# Reworking a minibinder against a LytTR family regulator

The starting design was a helical minibinder of 79 residues, modelled with its second and fourth helices lying against a LytTR family transcriptional regulator from Eubacteriales. All structures and outcomes here came from computation and have no experimental confirmation.

Target sequence (possibly a single domain): MRVRLKLNTNRRETVRKTLLGLGVEICDDADLILTEDNYSEGEILCRKDEDYILAPIEDILYVETLGKLVFVYVGNQKYSTKIRLYELERMLPAEKFIRISNSVIIARNAIKKIRPTLGQKFYLTLKNGTVVDVTRTYYCRFKEYYGI

Starting binder: QTVEEVIDDAIGTIREEDEYEANKVYDALEEYLFDYIDGSKEALIEVIGIIRRKAREEKNPEIADRLNELASVLELHLQ

Modelled complex:
């Protein structure tokens, strides 16, 4: 059995080792593809302290403007970028990311809980425990996006 | 102050600010507009018209895009 992998960086090597251990051949020209639901290609150039960090898009939980910086949240890590939120909205895959306020874009797979409110807003609990708001401006778009 | 003057003042401020401060101005404008409209279909149509016209006149494509997105959001409230 020959398989081509389309996996996020955090799982790729573990799955590769497991498949090789089972006698599965991993080939770039294979007809069968092993992928995951939230697989995304590409990276965002970020900073942390003095380092440049290439943040895989599939690992991004959310991005936000705060002060004069744009922050990119990956797992428990917080990076900054020179890419403006407006530009990020155009770069991030629309099927996997949604803008929920003028200051915040989130990954669809980052949401743990959606709480509706009476004021045409949602409170979202993210998988890292952070709570963010879907504002009135983005309420209808958010409802359509999730079918709720 | 008319609703058009409020919109003009906000856009003027947005042109001069960085993204963070501009987004705060958008937040304030949007809350004002929702409150001004207050469920009035006439006010909703008026505001959409003003915003669409301001977007057509706007030289900054990012601001024009944001204004058109806001107009599109407001149009979802027409019946």
């Amino acid at each position: 059995m020959r398989v081509r992998l389309k996996l996020n960086t955090n799982r790729r090597e573990t799955v590769r080792k497991t498949l090789l251990g089972l006698g599965v051949e991993i080939c770039d020209d294979a007809d069968l593809i092993l992928t995951e639901d939230n697989y995304s290609e590409g990276e965002i150039l970020c900073r942390k302290d003095e380092d440049y960090i290439l943040a895989p898009i599939e690992d991004i939980l959310y991005v936000e403007t705060l002060g004069k910086l744009v922050f990119v949240y990956v797992g428990n890590q917080k990076y900054s970028t020179k890419i403006r939120l407006y530009e990020l909205e155009r770069m991030l895959p629309a099927e996997k990311f949604i803008r929920i306020s003028n200051s915040v874009i989130i990954a669809r797979n980052a949401i743990k809980k959606i709480r509706p409110t009476l004021g045409q807003k949602f409170y979202l609990t993210l998988k890292n425990g952070t709570v963010v708001d879907v504002t009135r401006t983005y309420y209808c778009r958010f409802k359509e996006y999730y079918g709720i | 102050q008319t609703v058009e003057e409020v919109i003009d003042d906000a856009i003027g401020t947005i042109r001069e600010e960085d993204e963070y401060e501009a987004n705060k101005v958008y937040d304030a404008l949007e809350e004002y507009l929702f409150d001004y409209i207050d469920g009035s279909k006439e006010a909703l149509i008026e505001v959409i018209g003003i915003i669409r016209r301001k977007a057509r006149e706007e030289k900054n494509p990012e601001i024009a895009d944001r204004l058109n997105e806001l107009a599109s959001v407001l149009e979802l409230h027409l019946q």

On the binder's helix 2, Glu19 and Tyr20 sat near target Thr65, while Asn23, Asp27 and Glu30 hydrogen-bonded to target Asn102. Farther along, Phe34 rested on target Arg136 and Thr137. On helix 4, Glu62 and Asp65 formed salt bridges with target Arg84 and Arg90, respectively.

Residues belong to the binder unless labelled as the target's. Each variant was compared with the parent sequence, meaning the best design up to that point.

## 1. p.His77Phe

His77, near the end of helix 4, only grazed target Gln120 and Cys140. Predicted binding improved after p.His77Phe, and this variant became the parent sequence.

Phe77 settled against target Cys140, which probably suited a nonpolar ring better than a polar imidazole. Elsewhere, Glu69 gained a salt bridge to target Arg141, Glu31 and Asp35 lost theirs to target Arg136, and Val73 eased off target Thr137.

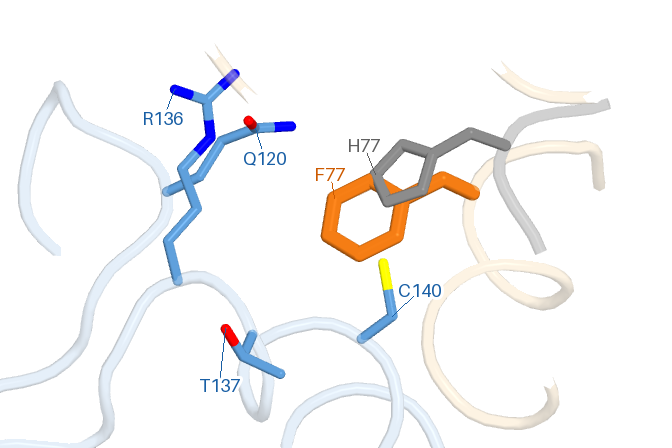
The p.His77Phe site with target Gln120, Arg136, Thr137 and Cys140, showing the old side chain in gray, the new one in orange and target residues in blue. The close-ups each come from a single predicted structure, whose polar contacts are dashed; the description keeps to bonds found in a majority of the models.

## 2. p.Ile14Ala

Ile14 lay in helix 1 and made no lasting contact with the target. With p.Ile14Ala in place, the design was predicted to bind far worse, so the parent sequence stayed.

Ala14 made no contact either, but the binder shifted on the target. Removing a bulky hydrophobic side chain may have altered how the binder's own helices fitted together.

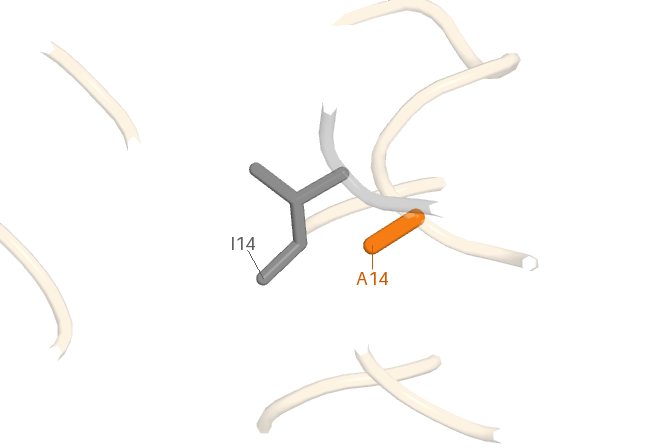
The p.Ile14Ala site, with no target residue near enough to draw.

## 3. p.Tyr26Trp

Tyr26, on helix 2, brushed target Asn102. The p.Tyr26Trp variant behaved as a weaker binder in the prediction and was set aside.

Trp26 touched target Asn102 just as lightly. The salt bridges to target Arg136 and the Val73 contact returned, but Glu19 lost its packing against target Leu85 and its hydrogen bond to the backbone of target Tyr86. Those losses may have outweighed the gains.

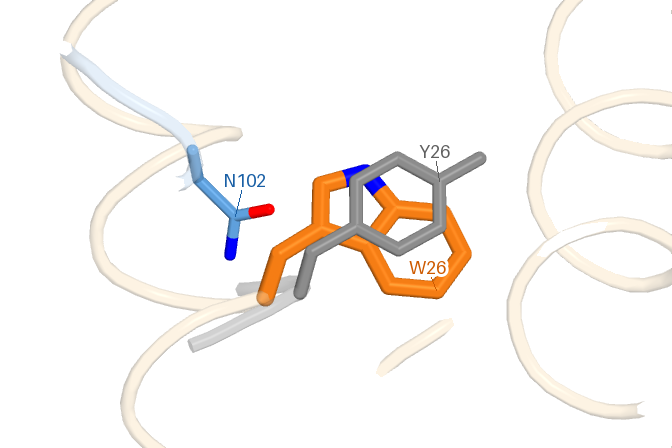
The p.Tyr26Trp site beside target Asn102.

## 4. p.Phe34Glu, p.Asp65Ser and p.Phe77Ala

Phe34 lay against target Arg136 and Thr137, Asp65 engaged target Tyr86 and Arg90, and Phe77 covered target Cys140. Introducing the three mutations sharply decreased predicted affinity, and none was kept.

The variant could not be placed reliably on the target. Losing two aromatic rings and a salt-bridging carboxylate probably removed too much of the interface, though the individual costs could not be separated.

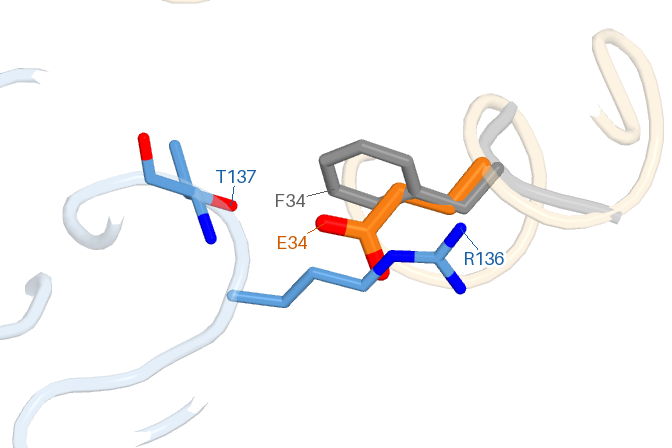
The p.Phe34Glu site with target Arg136 and Thr137, the variant overlaid on the earlier design's pose.

## 5. p.Glu69Ile

Glu69, on helix 4, paired with target Arg141 but also sat near the like charge of target Glu89. The computed change in binding for p.Glu69Ile was a large decrease, so glutamate stayed.

Ile69 hardly reached target Arg141. The lost salt bridge was apparently worth more than any relief from repulsion, and renewed contacts with target Arg136 and Thr137 did not compensate.

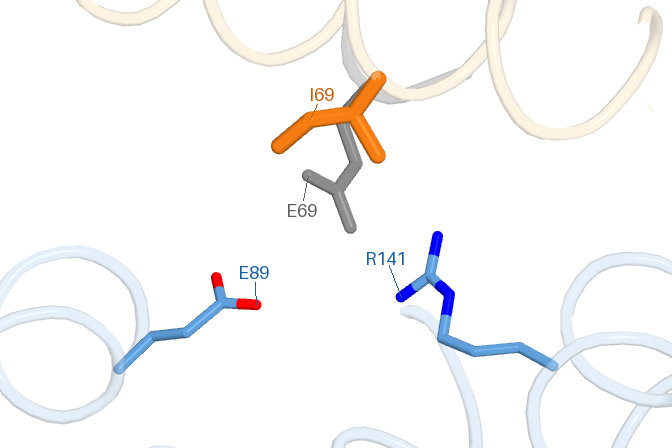
The p.Glu69Ile site with target Glu89 and Arg141.

## 6. p.Glu62Asn

Glu62, on helix 4, formed a salt bridge with target Arg84 and leaned on target Tyr86. Predicted binding deteriorated badly after p.Glu62Asn, which was dropped.

Asn62 held neither contact, and nearby Asp65 lost its bonds to target Tyr86 and Arg90. A shorter, neutral amide seemed unable to support this polar network.

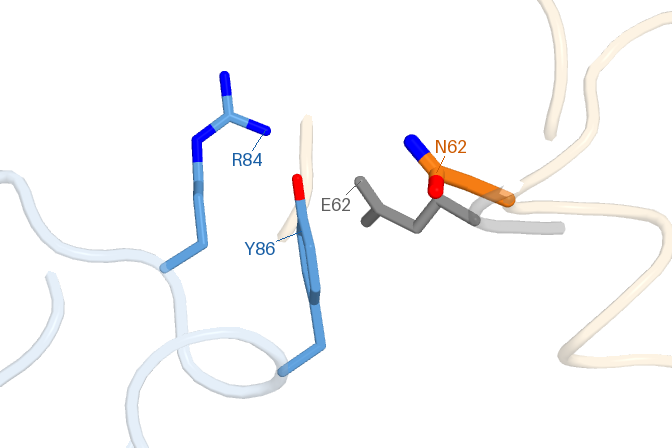
The p.Glu62Asn site with target Arg84 and Tyr86.

## 7. p.Tyr26Thr, p.Glu30Arg and p.Leu76Gln

Tyr26 skimmed target Asn102, and Glu30 hydrogen-bonded to target Asn102 and Thr137. On helix 4, Leu76 nestled against target Cys140, Arg141 and Glu144. With all three mutations in place, the design was expected to bind far worse and was discarded.

No dependable binding arrangement emerged. Reversing the charge at position 30 or making position 76 polar could each have been disruptive, but neither was tested alone.

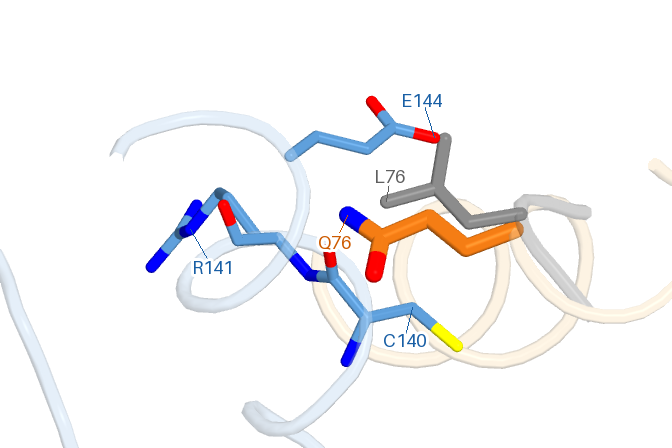
The p.Leu76Gln site with target Cys140, Arg141 and Glu144, the variant overlaid on the earlier design's pose.

## 8. p.Ile14Ala and p.Pro61Glu

Ile14 had no stable target contact, and Pro61, on helix 4, lightly touched target Tyr86. This double variant was modelled as a poorer binder, leaving the parent sequence unchanged.

Neither new residue engaged the target. Contacts with target Arg136 and Thr137 reappeared, while Arg66 lost its hydrogen bond to target Asn102. That loss may have contributed, though it could not be assigned to either mutation.

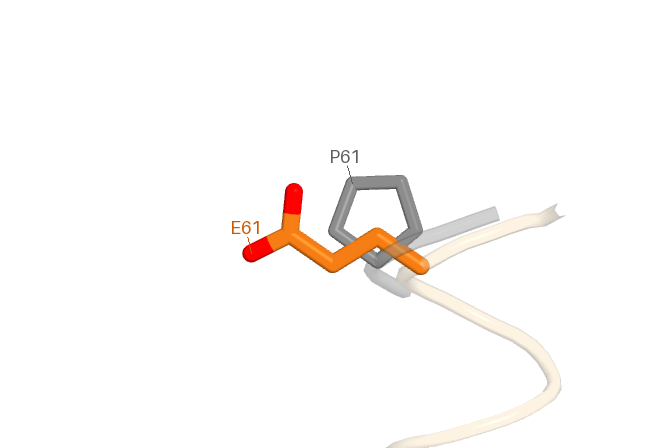
The p.Pro61Glu site, with no target residue close enough to show.

## 9. p.Ile14Ala, p.Tyr26Trp and p.Val73Leu

Ile14 lacked a target partner, Tyr26 grazed target Asn102, and Val73, on helix 4, just reached target Thr137 and Arg141. Introducing these mutations greatly increased predicted affinity, and all three entered the parent sequence.

Leu73 fitted against target Thr137, Tyr138 and Arg141, while Ala14 and Trp26 added no contacts. Arg66 also no longer sat near the like charge of target Arg99. Leucine's longer reach is a tempting explanation, since the other two mutations had each been unfavorable alone. However, p.Val73Leu was never tested by itself, so the gain belongs to the combination.

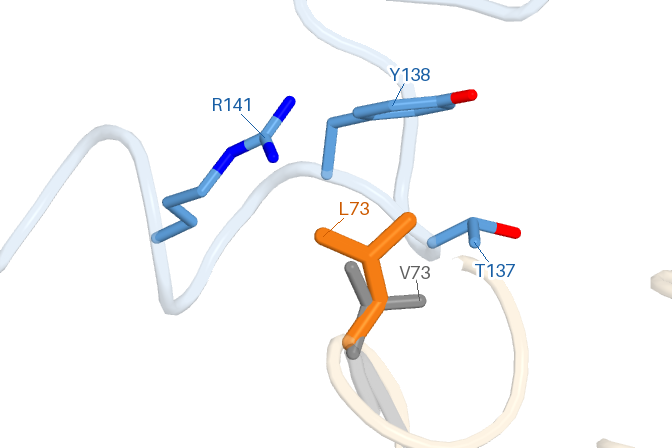
The p.Val73Leu site with target Thr137, Tyr138 and Arg141.

## 10. p.Asp35Glu and p.Ile45Arg

In this parent sequence, neither Asp35 on helix 2 nor Ile45 on helix 3 consistently touched the target. The computed change in binding for the pair was an increase, and both were carried forward.

Glu35 and Arg45 made no lasting target contacts either, so the interface did not explain the gain.

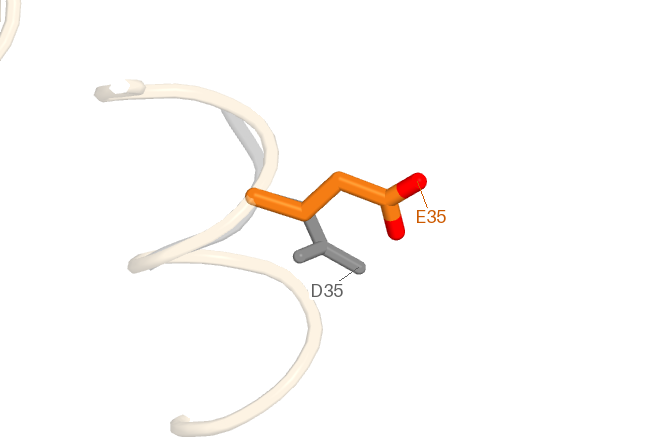
The p.Asp35Glu site, with no target residue near enough to draw.

## 11. p.Glu19Ile and p.Glu69Gln

Glu19 lay against target Thr65, Arg84 and Leu85 and hydrogen-bonded to the backbone of target Leu85 and Tyr86. Glu69 bridged to target Arg141. Modelled binding deteriorated steeply after the two mutations, and neither was retained.

Both new residues lost touch with the target. The binder shifted, giving up contacts with target Leu66 and Tyr86. Isoleucine's side chain cannot accept hydrogen bonds and glutamine cannot form a salt bridge, so either change could have contributed.

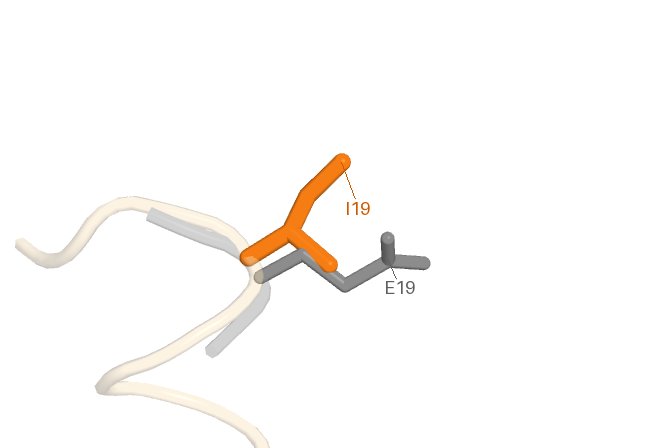
The p.Glu19Ile site, with the old binder overlaid on the new pose and no target residue close enough to draw.

## 12. p.Glu19Ser

Here the only residue changed was Glu19, which reached from helix 2 to the backbone of target Leu85 and Tyr86. With p.Glu19Ser in place, the design was predicted to bind much more weakly, so glutamate remained.

Ser19 made no stable contact, and Asp65 lost its hydrogen bond to target Tyr86. Serine can form hydrogen bonds but was probably too short here, suggesting that polarity alone was not enough.

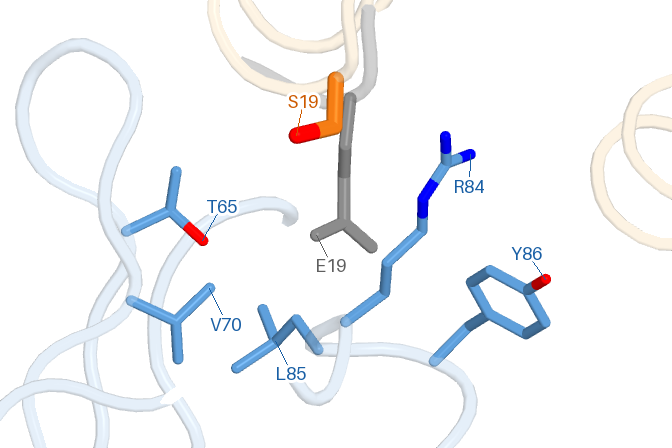
The p.Glu19Ser site with target Thr65, Val70, Arg84, Leu85 and Tyr86.

## 13. p.Phe34Tyr

Phe34, on helix 2, rested on target Arg136 and Thr137. The p.Phe34Tyr variant came out as a weaker predicted binder and was not adopted.

Tyr34 kept that packing and added hydrogen bonding to target Thr137, including its backbone, so the contacts did not account for the decline. One possibility is that stripping water from the hydroxyl cost more than the new bonds returned.

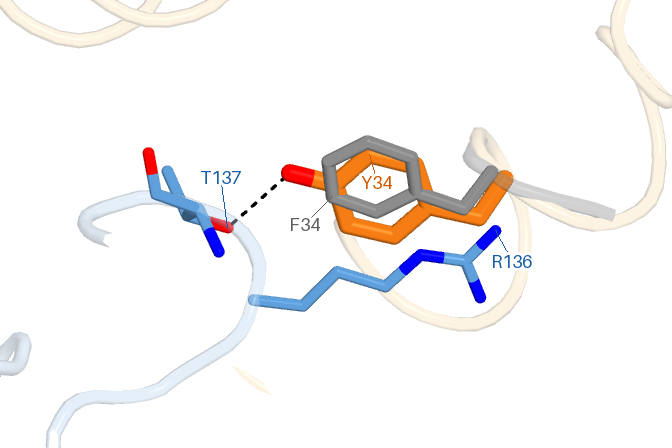
The p.Phe34Tyr site with target Arg136 and Thr137.

## 14. p.Pro61Leu, p.Glu62Asp and p.Leu73Met

Along helix 4, Pro61 brushed target Tyr86, Glu62 engaged target Arg84 and Tyr86, and Leu73 sat against target Thr137, Tyr138 and Arg141. Introducing the three mutations greatly decreased computed affinity, and the parent sequence stood.

Met73 kept leucine's partners and Phe77 gained target Tyr139, but Leu61 made no contact and Asp62 lost the salt bridge. Glu19 also came off target Thr65, and Asp65 lost its hydrogen bond to target Tyr86. Aspartate's shorter reach would fit the earlier asparagine result, although this variant did not isolate it.

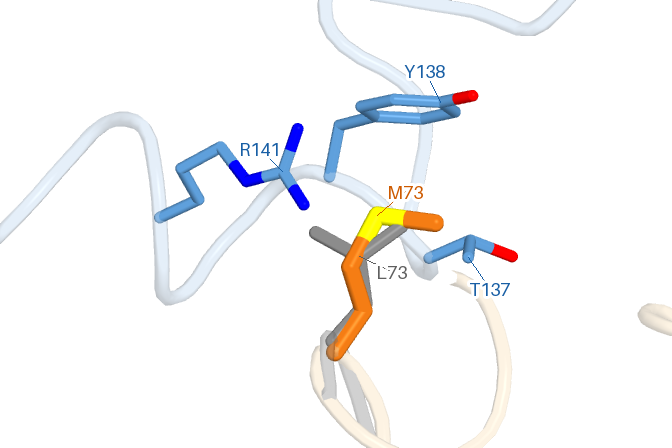
The p.Leu73Met site with target Thr137, Tyr138 and Arg141.

## 15. p.Asn23Glu

Asn23, on helix 2, lay against target Asn102 and hydrogen-bonded to its backbone. The predicted change in binding for p.Asn23Glu was a large decrease, and the mutation was rejected.

The binder's position became uncertain, leaving no new contacts to interpret. Glutamate is longer, charged and lacks the amide's hydrogen-bond donor, any of which might have spoiled the fit against this target loop.

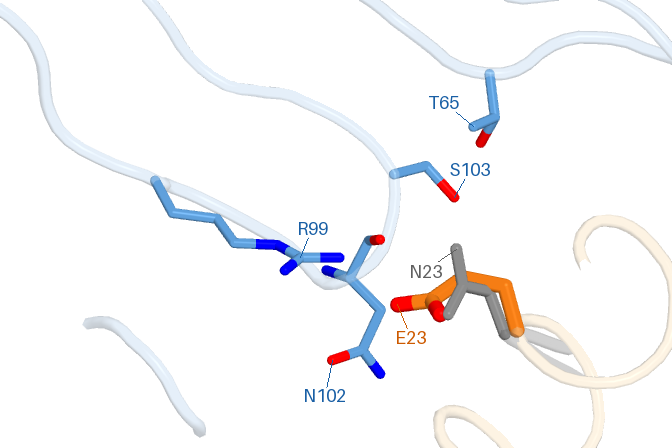
The p.Asn23Glu site with target Thr65, Arg99, Asn102 and Ser103, the variant overlaid on the earlier design's pose.

## 16. p.Glu19Tyr, p.Glu30Tyr and p.Leu76Lys

Glu19 bonded to the backbone of target Leu85 and Tyr86, Glu30 bonded to target Asn102 and Thr137, and Leu76 lay on target Cys140 and Arg141. With these mutations in place, the design was expected to bind far worse and was not kept.

No trustworthy placement was found. Bulky rings in place of carboxylates, together with a positive charge beside target Arg141, plausibly disturbed several parts of the interface at once.

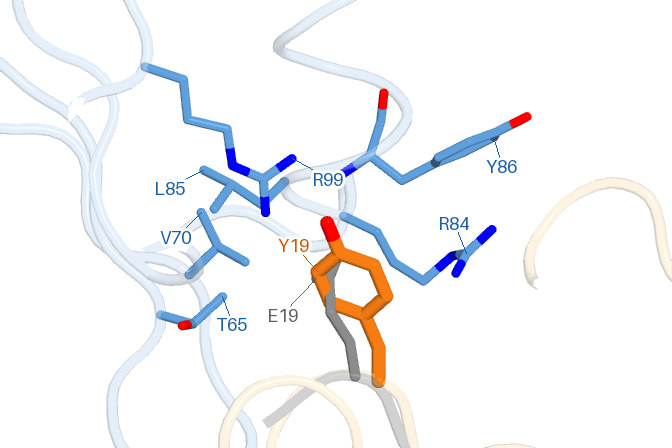
The p.Glu19Tyr site with target Thr65, Val70, Arg84, Leu85, Tyr86 and Arg99, the variant overlaid on the earlier design's pose.

## The resulting design and what the target favors

The best design was variant 10, carrying p.Ile14Ala, p.Tyr26Trp, p.Asp35Glu, p.Ile45Arg, p.Val73Leu and p.His77Phe. Its interface was modelled with confidence, and its predicted binding was far better than the starting design's.

Final binder: QTVEEVIDDAIGTAREEDEYEANKVWDALEEYLFEYIDGSKEALREVIGIIRRKAREEKNPEIADRLNELASLLELFLQ

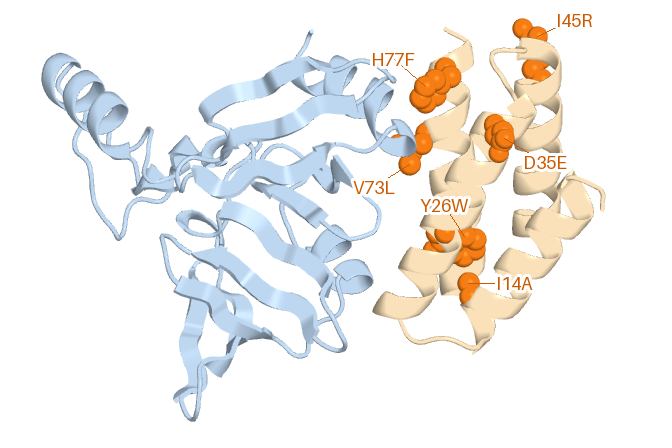
The whole final complex, with the target in pale blue, the binder in pale orange and side chains that differ from the start as orange spheres.

The predictions favored long acidic side chains across the polar part of the site: Glu19 at the backbone of target Leu85 and Tyr86, Glu62 at target Arg84, and Glu69 at target Arg141. They also preferred a neutral amide to glutamate at position 23, facing target Asn102. The best design kept Asp27 and Glu30 at that same target residue and Asp65 at target Tyr86 and Arg90, although none of these was tested alone.

Along the target helix from Arg136 to Arg141, the predictions favored hydrophobic side chains. Phenylalanine was preferred to tyrosine at position 34 and to histidine at position 77, while support for Leu73 and Leu76 came only from combined mutations.

The changes to avoid, according to the predictions, were shortening or neutralizing the glutamates at 19, 62 and 69, placing an acid at 23, and making the hydrophobic patch more polar. Salt bridges to target Arg136 appeared dispensable, and Ala14 and Trp26 should not be copied singly, since each lowered predicted binding on its own.